The target is the photolyase/cryptochrome alpha/beta domain of chloroplastic/mitochondrial cryptochrome DASH from Arabidopsis thaliana.

Target sequence: GVTILWFRNDLRVLDNDALYKAWSSSDTILPVYCLDPRLFHTTHFFNFPKTGALRGGFLMECLVDLRKNLMKRGLNLLIRSGKPEEILPSLAKDFGARTVFAHKETCSEEVDVERLVNQGLKRVGNSTKLELIWGSTM

Starting minibinder sequence: GKKVVEISEEEKERLAKELSKKAEEIFQEVQKAPKGDKEALSKLIKRMLRLYRIAKKYGVYNQEIKAKFSRLMTLLAERKGPNYFLDEEDQ

Predicted starting complex, target first:
Amino acid sequence: GVTILWFRNDLRVLDNDALYKAWSSSDTILPVYCLDPRLFHTTHFFNFPKTGALRGGFLMECLVDLRKNLMKRGLNLLIRSGKPEEILPSLAKDFGARTVFAHKETCSEEVDVERLVNQGLKRVGNSTKLELIWGSTM
Amino acid sequence: GKKVVEISEEEKERLAKELSKKAEEIFQEVQKAPKGDKEALSKLIKRMLRLYRIAKKYGVYNQEIKAKFSRLMTLLAERKGPNYFLDEEDQ
Repeated sequence: GVTILWFRNDLRVLDNDALYKAWSSSDTILPVYCLDPRLFHTTHFFNFPKTGALRGGFLMECLVDLRKNLMKRGLNLLIRSGKPEEILPSLAKDFGARTVFAHKETCSEEVDVERLVNQGLKRVGNSTKLELIWGSTM
Repeated sequence: GKKVVEISEEEKERLAKELSKKAEEIFQEVQKAPKGDKEALSKLIKRMLRLYRIAKKYGVYNQEIKAKFSRLMTLLAERKGPNYFLDEEDQ
């Protein structure tokens, strides 16, 4: 089947549990990042993990680097502008995806997006499941 | 679960070559397809998924083929909808 790998704040290849889990499966992987305008100018872009705060103006450099690193592994990166709860169900329907993998987030805005994505996946009736990977909690 | 159909090693080698040729044909058709031609792209997606199913059915789906299908699927998705373009010159 097909697995959609939804990159969120984990814009790296190294030490990425969701990428590792998706690549270890027998599924064909569709790596995707959603440029969500609702989150594009919020202060949580300045609250990236302890490895360094990324300014909104540097997000594009991170995406270029991520795509290059994925290409070294024989992959690519789909970058779509819009709401993940619209983009991911559409991709899931088009490609018959079984699963959307993503890291679990903890900020309320990002948790709300997870809920909306799950609802969107249910509405398209494709039986696609959202699987959230816990990378830093408990 | 799904069951791999047993075929000879000679048949597997021939099938793997045929699948690789057909995947390359799809890749070249995607390059020629007009951007935004959703019907043509949907047909190419269905052909790619059929090749995937055949590769799995006969046990010729390996990491090289997995990567090739992932790259082709990403290209098809880029061509079918609006994307933020970063750099496609190496595609």

Every structure and every effect on binding described here is computed, not measured.

## Mutant 1

What does M73→W do in the binder's third helix? Predicted binding is reduced. Methionine lies against target V2, T28, L30 and F95, whereas the mutant cannot be placed reliably. The rigid indole may be too bulky for this spot.

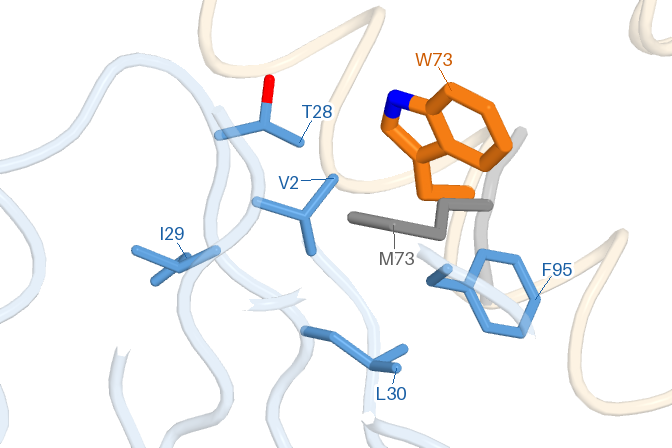
M73→W, with the old side chain gray, the new one orange, and target V2, T28, L30 and F95 blue. These views use one predicted model apiece and draw its polar contacts as dashes; the text follows the consensus of the predictions, so the two can differ.

## Mutant 2

How does S70→V, in the same helix, fare? It slightly underperforms in silico. Serine hydrogen-bonds to the backbone of target I29. Valine has no hydroxyl and touches target L75 instead, which may partly compensate.

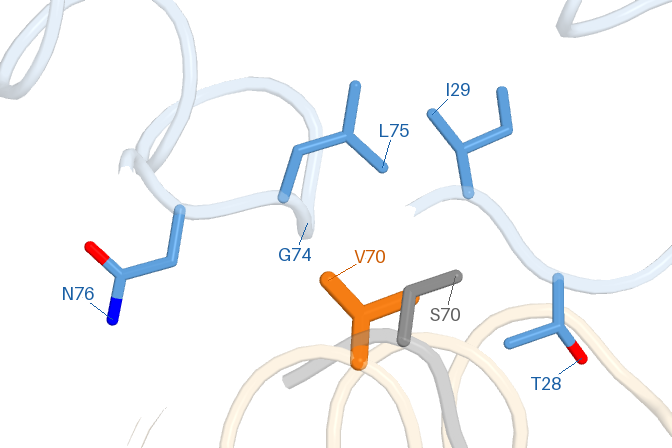
S70→V beside target I29 and L75.

## Mutant 3

What follows from N83→W in a binder loop? The result is a predicted loss. Asparagine hydrogen-bonds to target R80, and losing that bond may matter, but the mutant's position is too uncertain to tell.

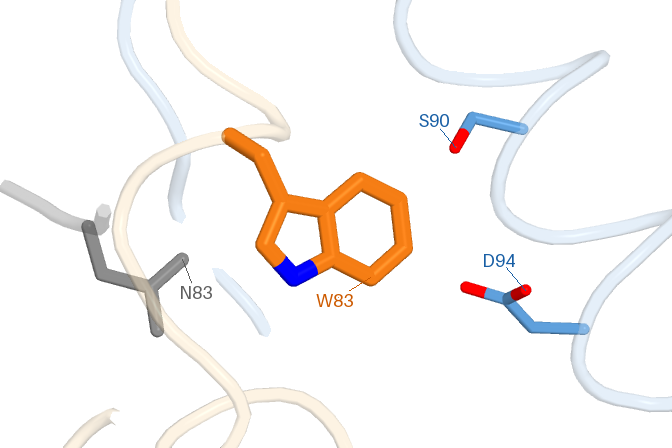
N83→W near target S90 and D94, with the old binder overlaid on the new pose.

## Mutant 4

What happens with I45→R + Y52→M + E78→Q? Predicted binding is greatly improved, and this mutant replaces the starting design as the baseline.

In the second helix, R45 keeps isoleucine's contact with target F95 and adds a hydrogen bond to the backbone of target D94: arginine offers both a nonpolar stem and a polar tip. M52 rests on target T28, giving up tyrosine's bond to target G1. In the third helix, Q78 still touches target L78, and its amide bonds to the backbone of target L77. No single substitution can take the credit.

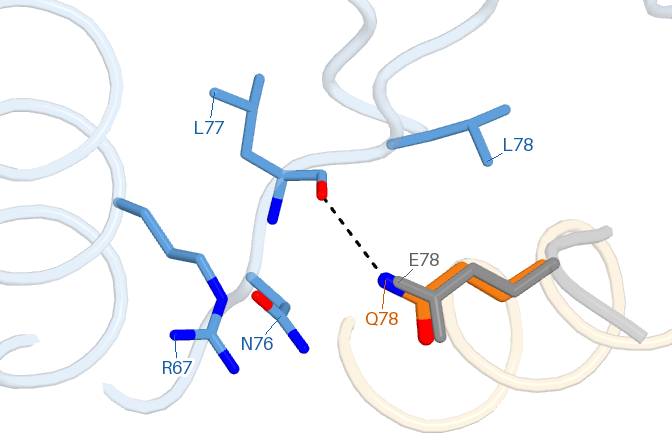
E78→Q among target R67, N76, L77 and L78.

## Mutant 5

How does the third helix respond to S70→N + A77→D + Q78→E? There is a large predicted loss, with no dependable binding arrangement. In the baseline, S70 and Q78 bond to the target backbone, and A77 sits against target L30, L78 and F95. A charge among those nonpolar residues could be costly, though that substitution is not tested alone.

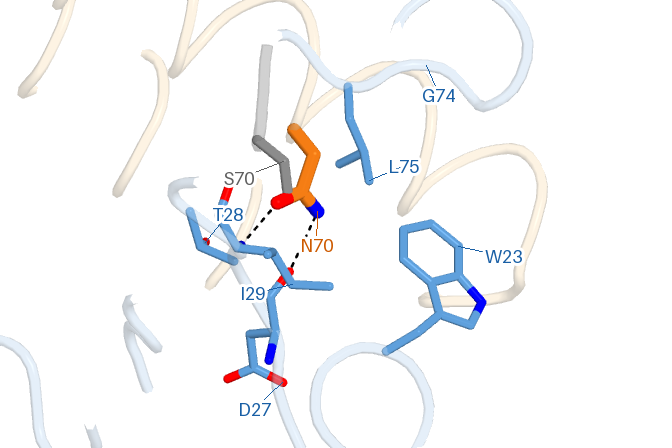
S70→N near target T28, I29 and L75.

## Mutant 6

What is the effect of Y61→H in the loop before the third helix? The mutant outperforms the baseline in silico and is carried forward. Tyrosine bonds to the backbone of target D27, a residue that histidine only grazes. Binder K66 and S70 gain backbone hydrogen bonds with target T28, which binder F69 now touches. The smaller ring may let the helix settle against this stretch.

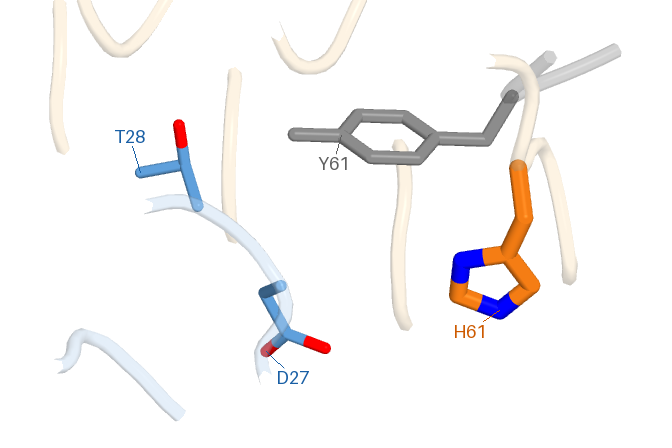
Y61→H beside target D27 and T28.

## Mutant 7

Where does K66→H + F69→N + D90→Y lead? Predicted binding is sharply reduced. H66 keeps many of lysine's contacts, but binder positions 66 and 70 both lose their backbone bonds with target T28, and N69 hardly reaches that residue. In the fourth helix, Y90 trades a salt bridge with target R67 for packing against target R67 and M71. Any of these changes could contribute.

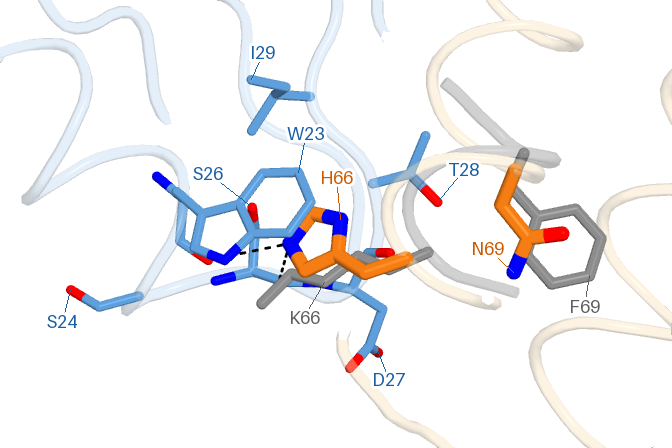
K66→H + F69→N near target W23, S26, D27 and T28.

## Mutant 8

What comes of adding a methyl group with S70→T? The mutant underperforms by a wide margin in silico. Threonine keeps the bond to target I29 and adds packing on target I29, P31 and L75, yet binder positions 66 and 70 lose their backbone bonds with target T28. Branching may displace the helix. Valine, also branched, perhaps costs less because the starting design lacks those bonds.

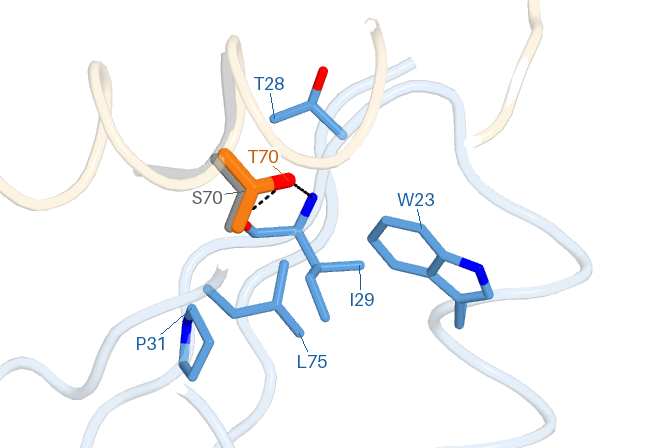
S70→T among target T28, I29, P31 and L75.

## Mutant 9

How does L76→V + A77→R + L86→P compare with the baseline? It brings a large predicted loss, and its placement is unreliable. The original residues all make nonpolar contacts: L76 with target F95, A77 with target L78 and F95, and L86 with target L63, V64 and I79. Arginine may crowd the interface and proline may distort the fourth helix, but the effects cannot be separated.

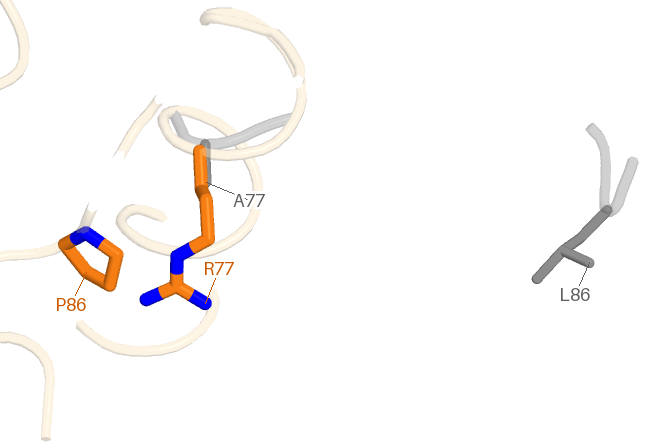
A77→R + L86→P, with the old binder superimposed on the new pose.

## Mutant 10

What does L86→Y do in the fourth helix? Predicted binding is essentially unchanged. Leucine touches target L63, V64, R67 and I79, while tyrosine finds no lasting partner. New contacts from binder R71 to target G74 and L75 may offset this. The baseline keeps leucine.

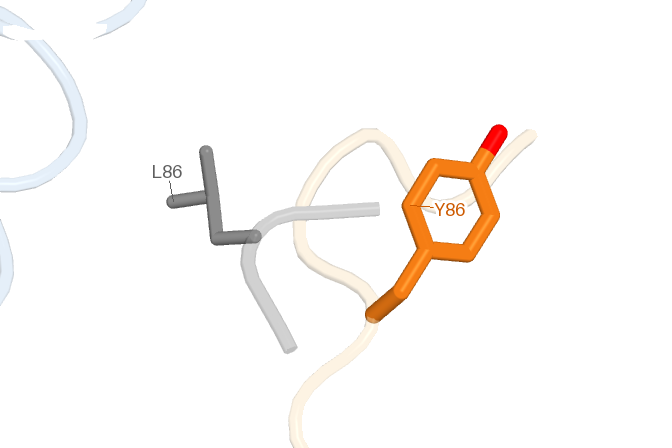
L86→Y, with the old binder overlaid on the new pose.

## Mutant 11

And M73→V, in the third helix? Predicted binding is reduced. Valine still reaches target V2, L30 and F95 and adds target T28, but the backbone bonds with T28 disappear, as does the salt bridge from binder K56 to target D27. Since tryptophan also underperforms, this site seems to suit a long, flexible side chain.

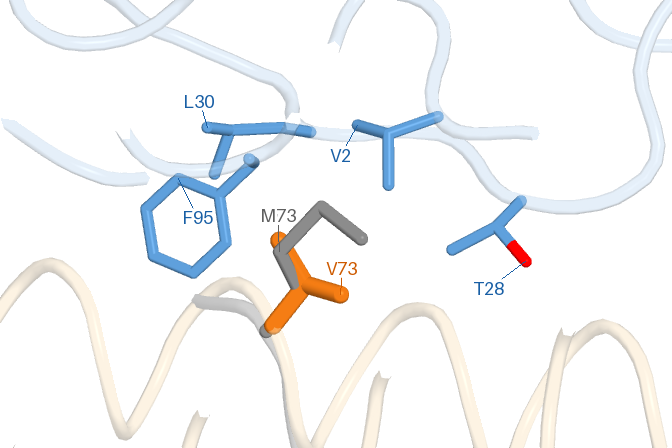
M73→V among target V2, T28, L30 and F95.

## Mutant 12

What happens when G81→Q gives a binder loop residue a side chain? The prediction stays about level, and glycine remains. Glutamine hydrogen-bonds to and rests against target R80, which glycine only brushes. Meanwhile, binder L86 loses target L63 and V64, so gains and losses may cancel.

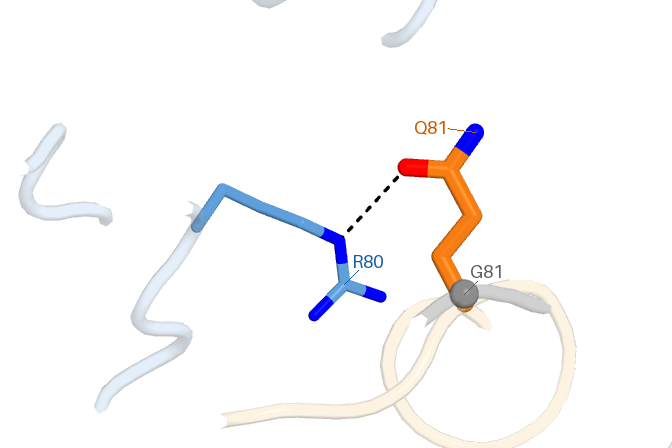
G81→Q beside target R80.

## Mutant 13

How does Y84→N, in the same loop, perform? It roughly ties with the baseline in silico and is not kept. Tyrosine lies against target L35, I79 and S81. Asparagine retains only I79 but bonds to its backbone, possibly making up for the missing ring.

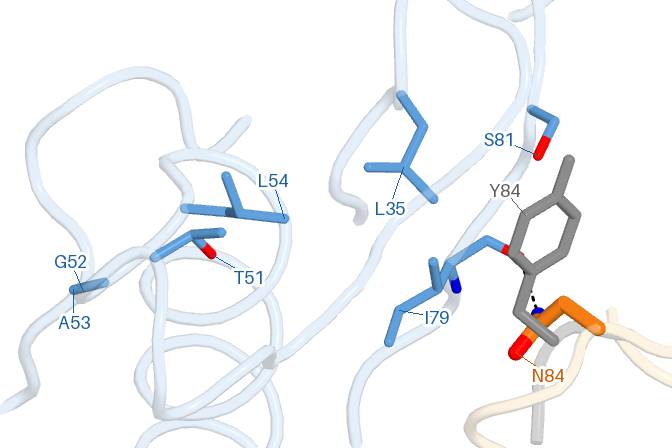
Y84→N near target L35, I79 and S81.

## Mutant 14

What does the reversal Q78→E do alone? Predicted binding is about the same, so glutamine stays. Both side chains touch target L78, and glutamate adds a salt bridge with target R67 to no evident benefit. This suggests that the other substitutions drive the outcomes of mutants 4 and 5, although the baseline has since changed.

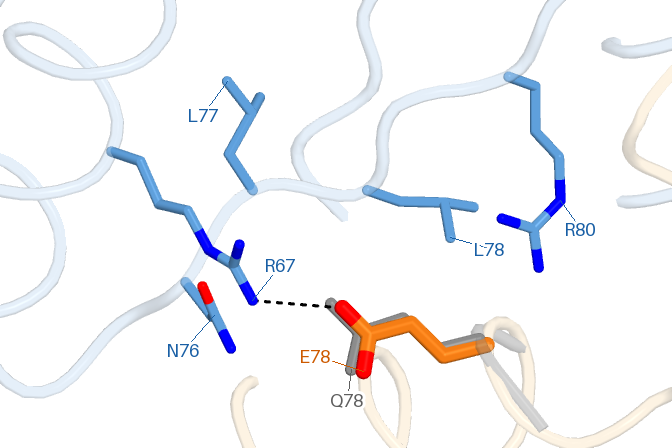
Q78→E near target R67 and L78.

## Mutant 15

What results from K66→W in the third helix? There is a slight predicted gain, and this becomes the baseline. Like lysine, tryptophan contacts target W23, S26 and T28, keeping the backbone bond with T28. It also reaches target L19, A22, I29 and L75, and covering these nonpolar residues plausibly helps. Target W23 gains hydrogen bonds with binder H61 but loses those with binder positions 63 and 66.

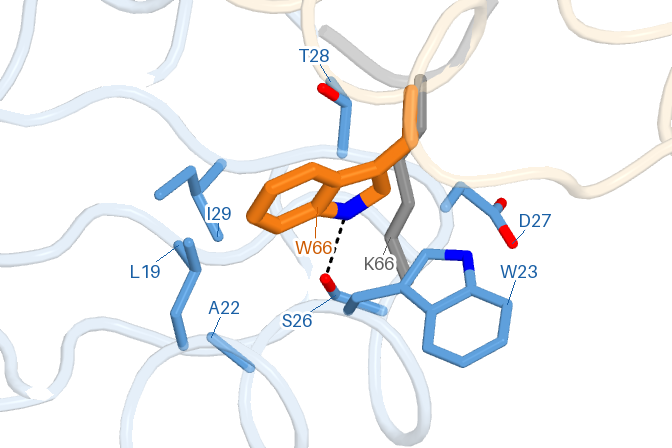
K66→W among target L19, A22, W23, T28 and I29.

## Mutant 16

How does the second helix take M52→W? Predicted binding is greatly reduced. Methionine lies along target D27 and T28, while the mutant has no trustworthy placement. The indole may be too large here, which would fit the earlier gain on replacing tyrosine, though that involves other substitutions too.

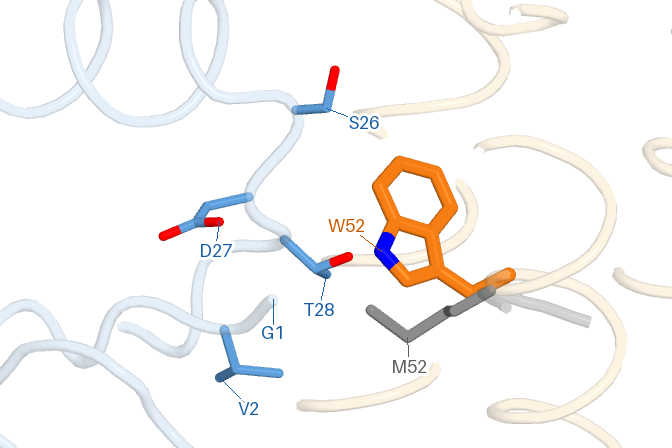
M52→W near target G1, V2, D27 and T28.

## Mutant 17

What about K56→V, a turn further along? The predicted loss is large, and the mutant's contacts cannot be assigned with confidence. Lysine forms a salt bridge with target D27. Short, uncharged valine cannot, which is a likely cause.

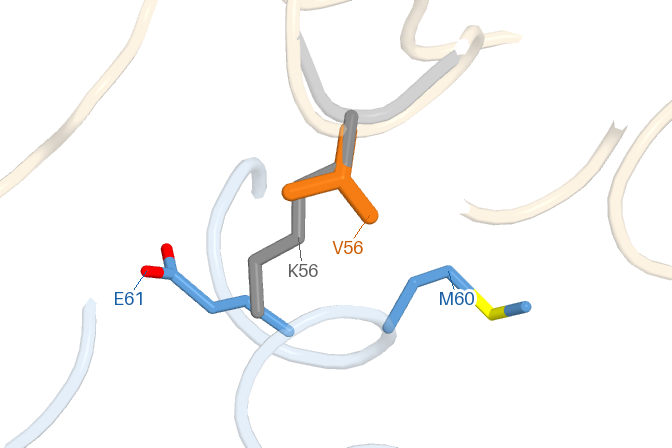
K56→V near target M60 and E61, with the old binder superimposed on the new pose.

## The resulting design

Mutant 15 is the best overall. It carries I45→R + Y52→M + Y61→H + K66→W + E78→Q and far outperforms the starting design in silico.

Final sequence: GKKVVEISEEEKERLAKELSKKAEEIFQEVQKAPKGDKEALSKLRKRMLRLMRIAKKYGVHNQEIWAKFSRLMTLLAQRKGPNYFLDEEDQ

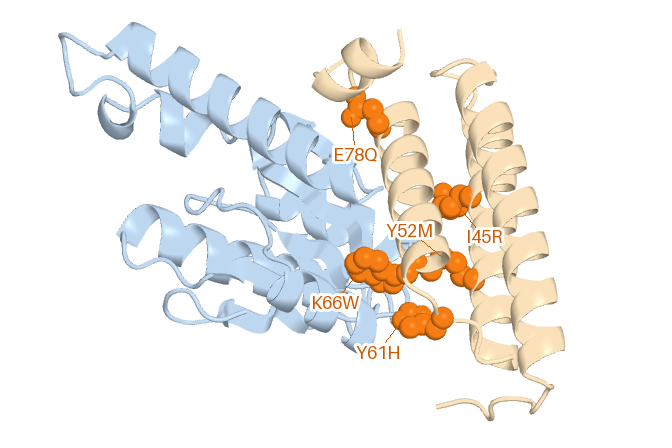
The final complex, with the target pale blue, the binder pale orange, and side chains that differ from the start as orange spheres.

## What this target wants

The predictions favor a third helix held close to target T28 and I29 by hydrogen bonds involving the backbone. On that helix, they prefer small, unbranched serine at 70, flexible methionine at 73 against target V2, L30 and F95, and, slightly, tryptophan at 66 beside target W23. Binder F69, L76 and A77 supply nonpolar packing, though they are only changed in combinations.

Around this core, the favored binder has histidine at 61, a positive charge at 56 facing target D27, and the jointly introduced R45 and M52. Binder positions 78, 81, 84 and 86 each tolerate the single substitution tried.

The predictions argue against tryptophan at binder positions 52, 73 or 83, against valine at 56, 70 or 73, and against threonine at 70. Combinations that put a charge at 77 also fare badly. Extra contacts alone do not ensure a predicted gain, especially when the bonds with target T28 are lost in exchange.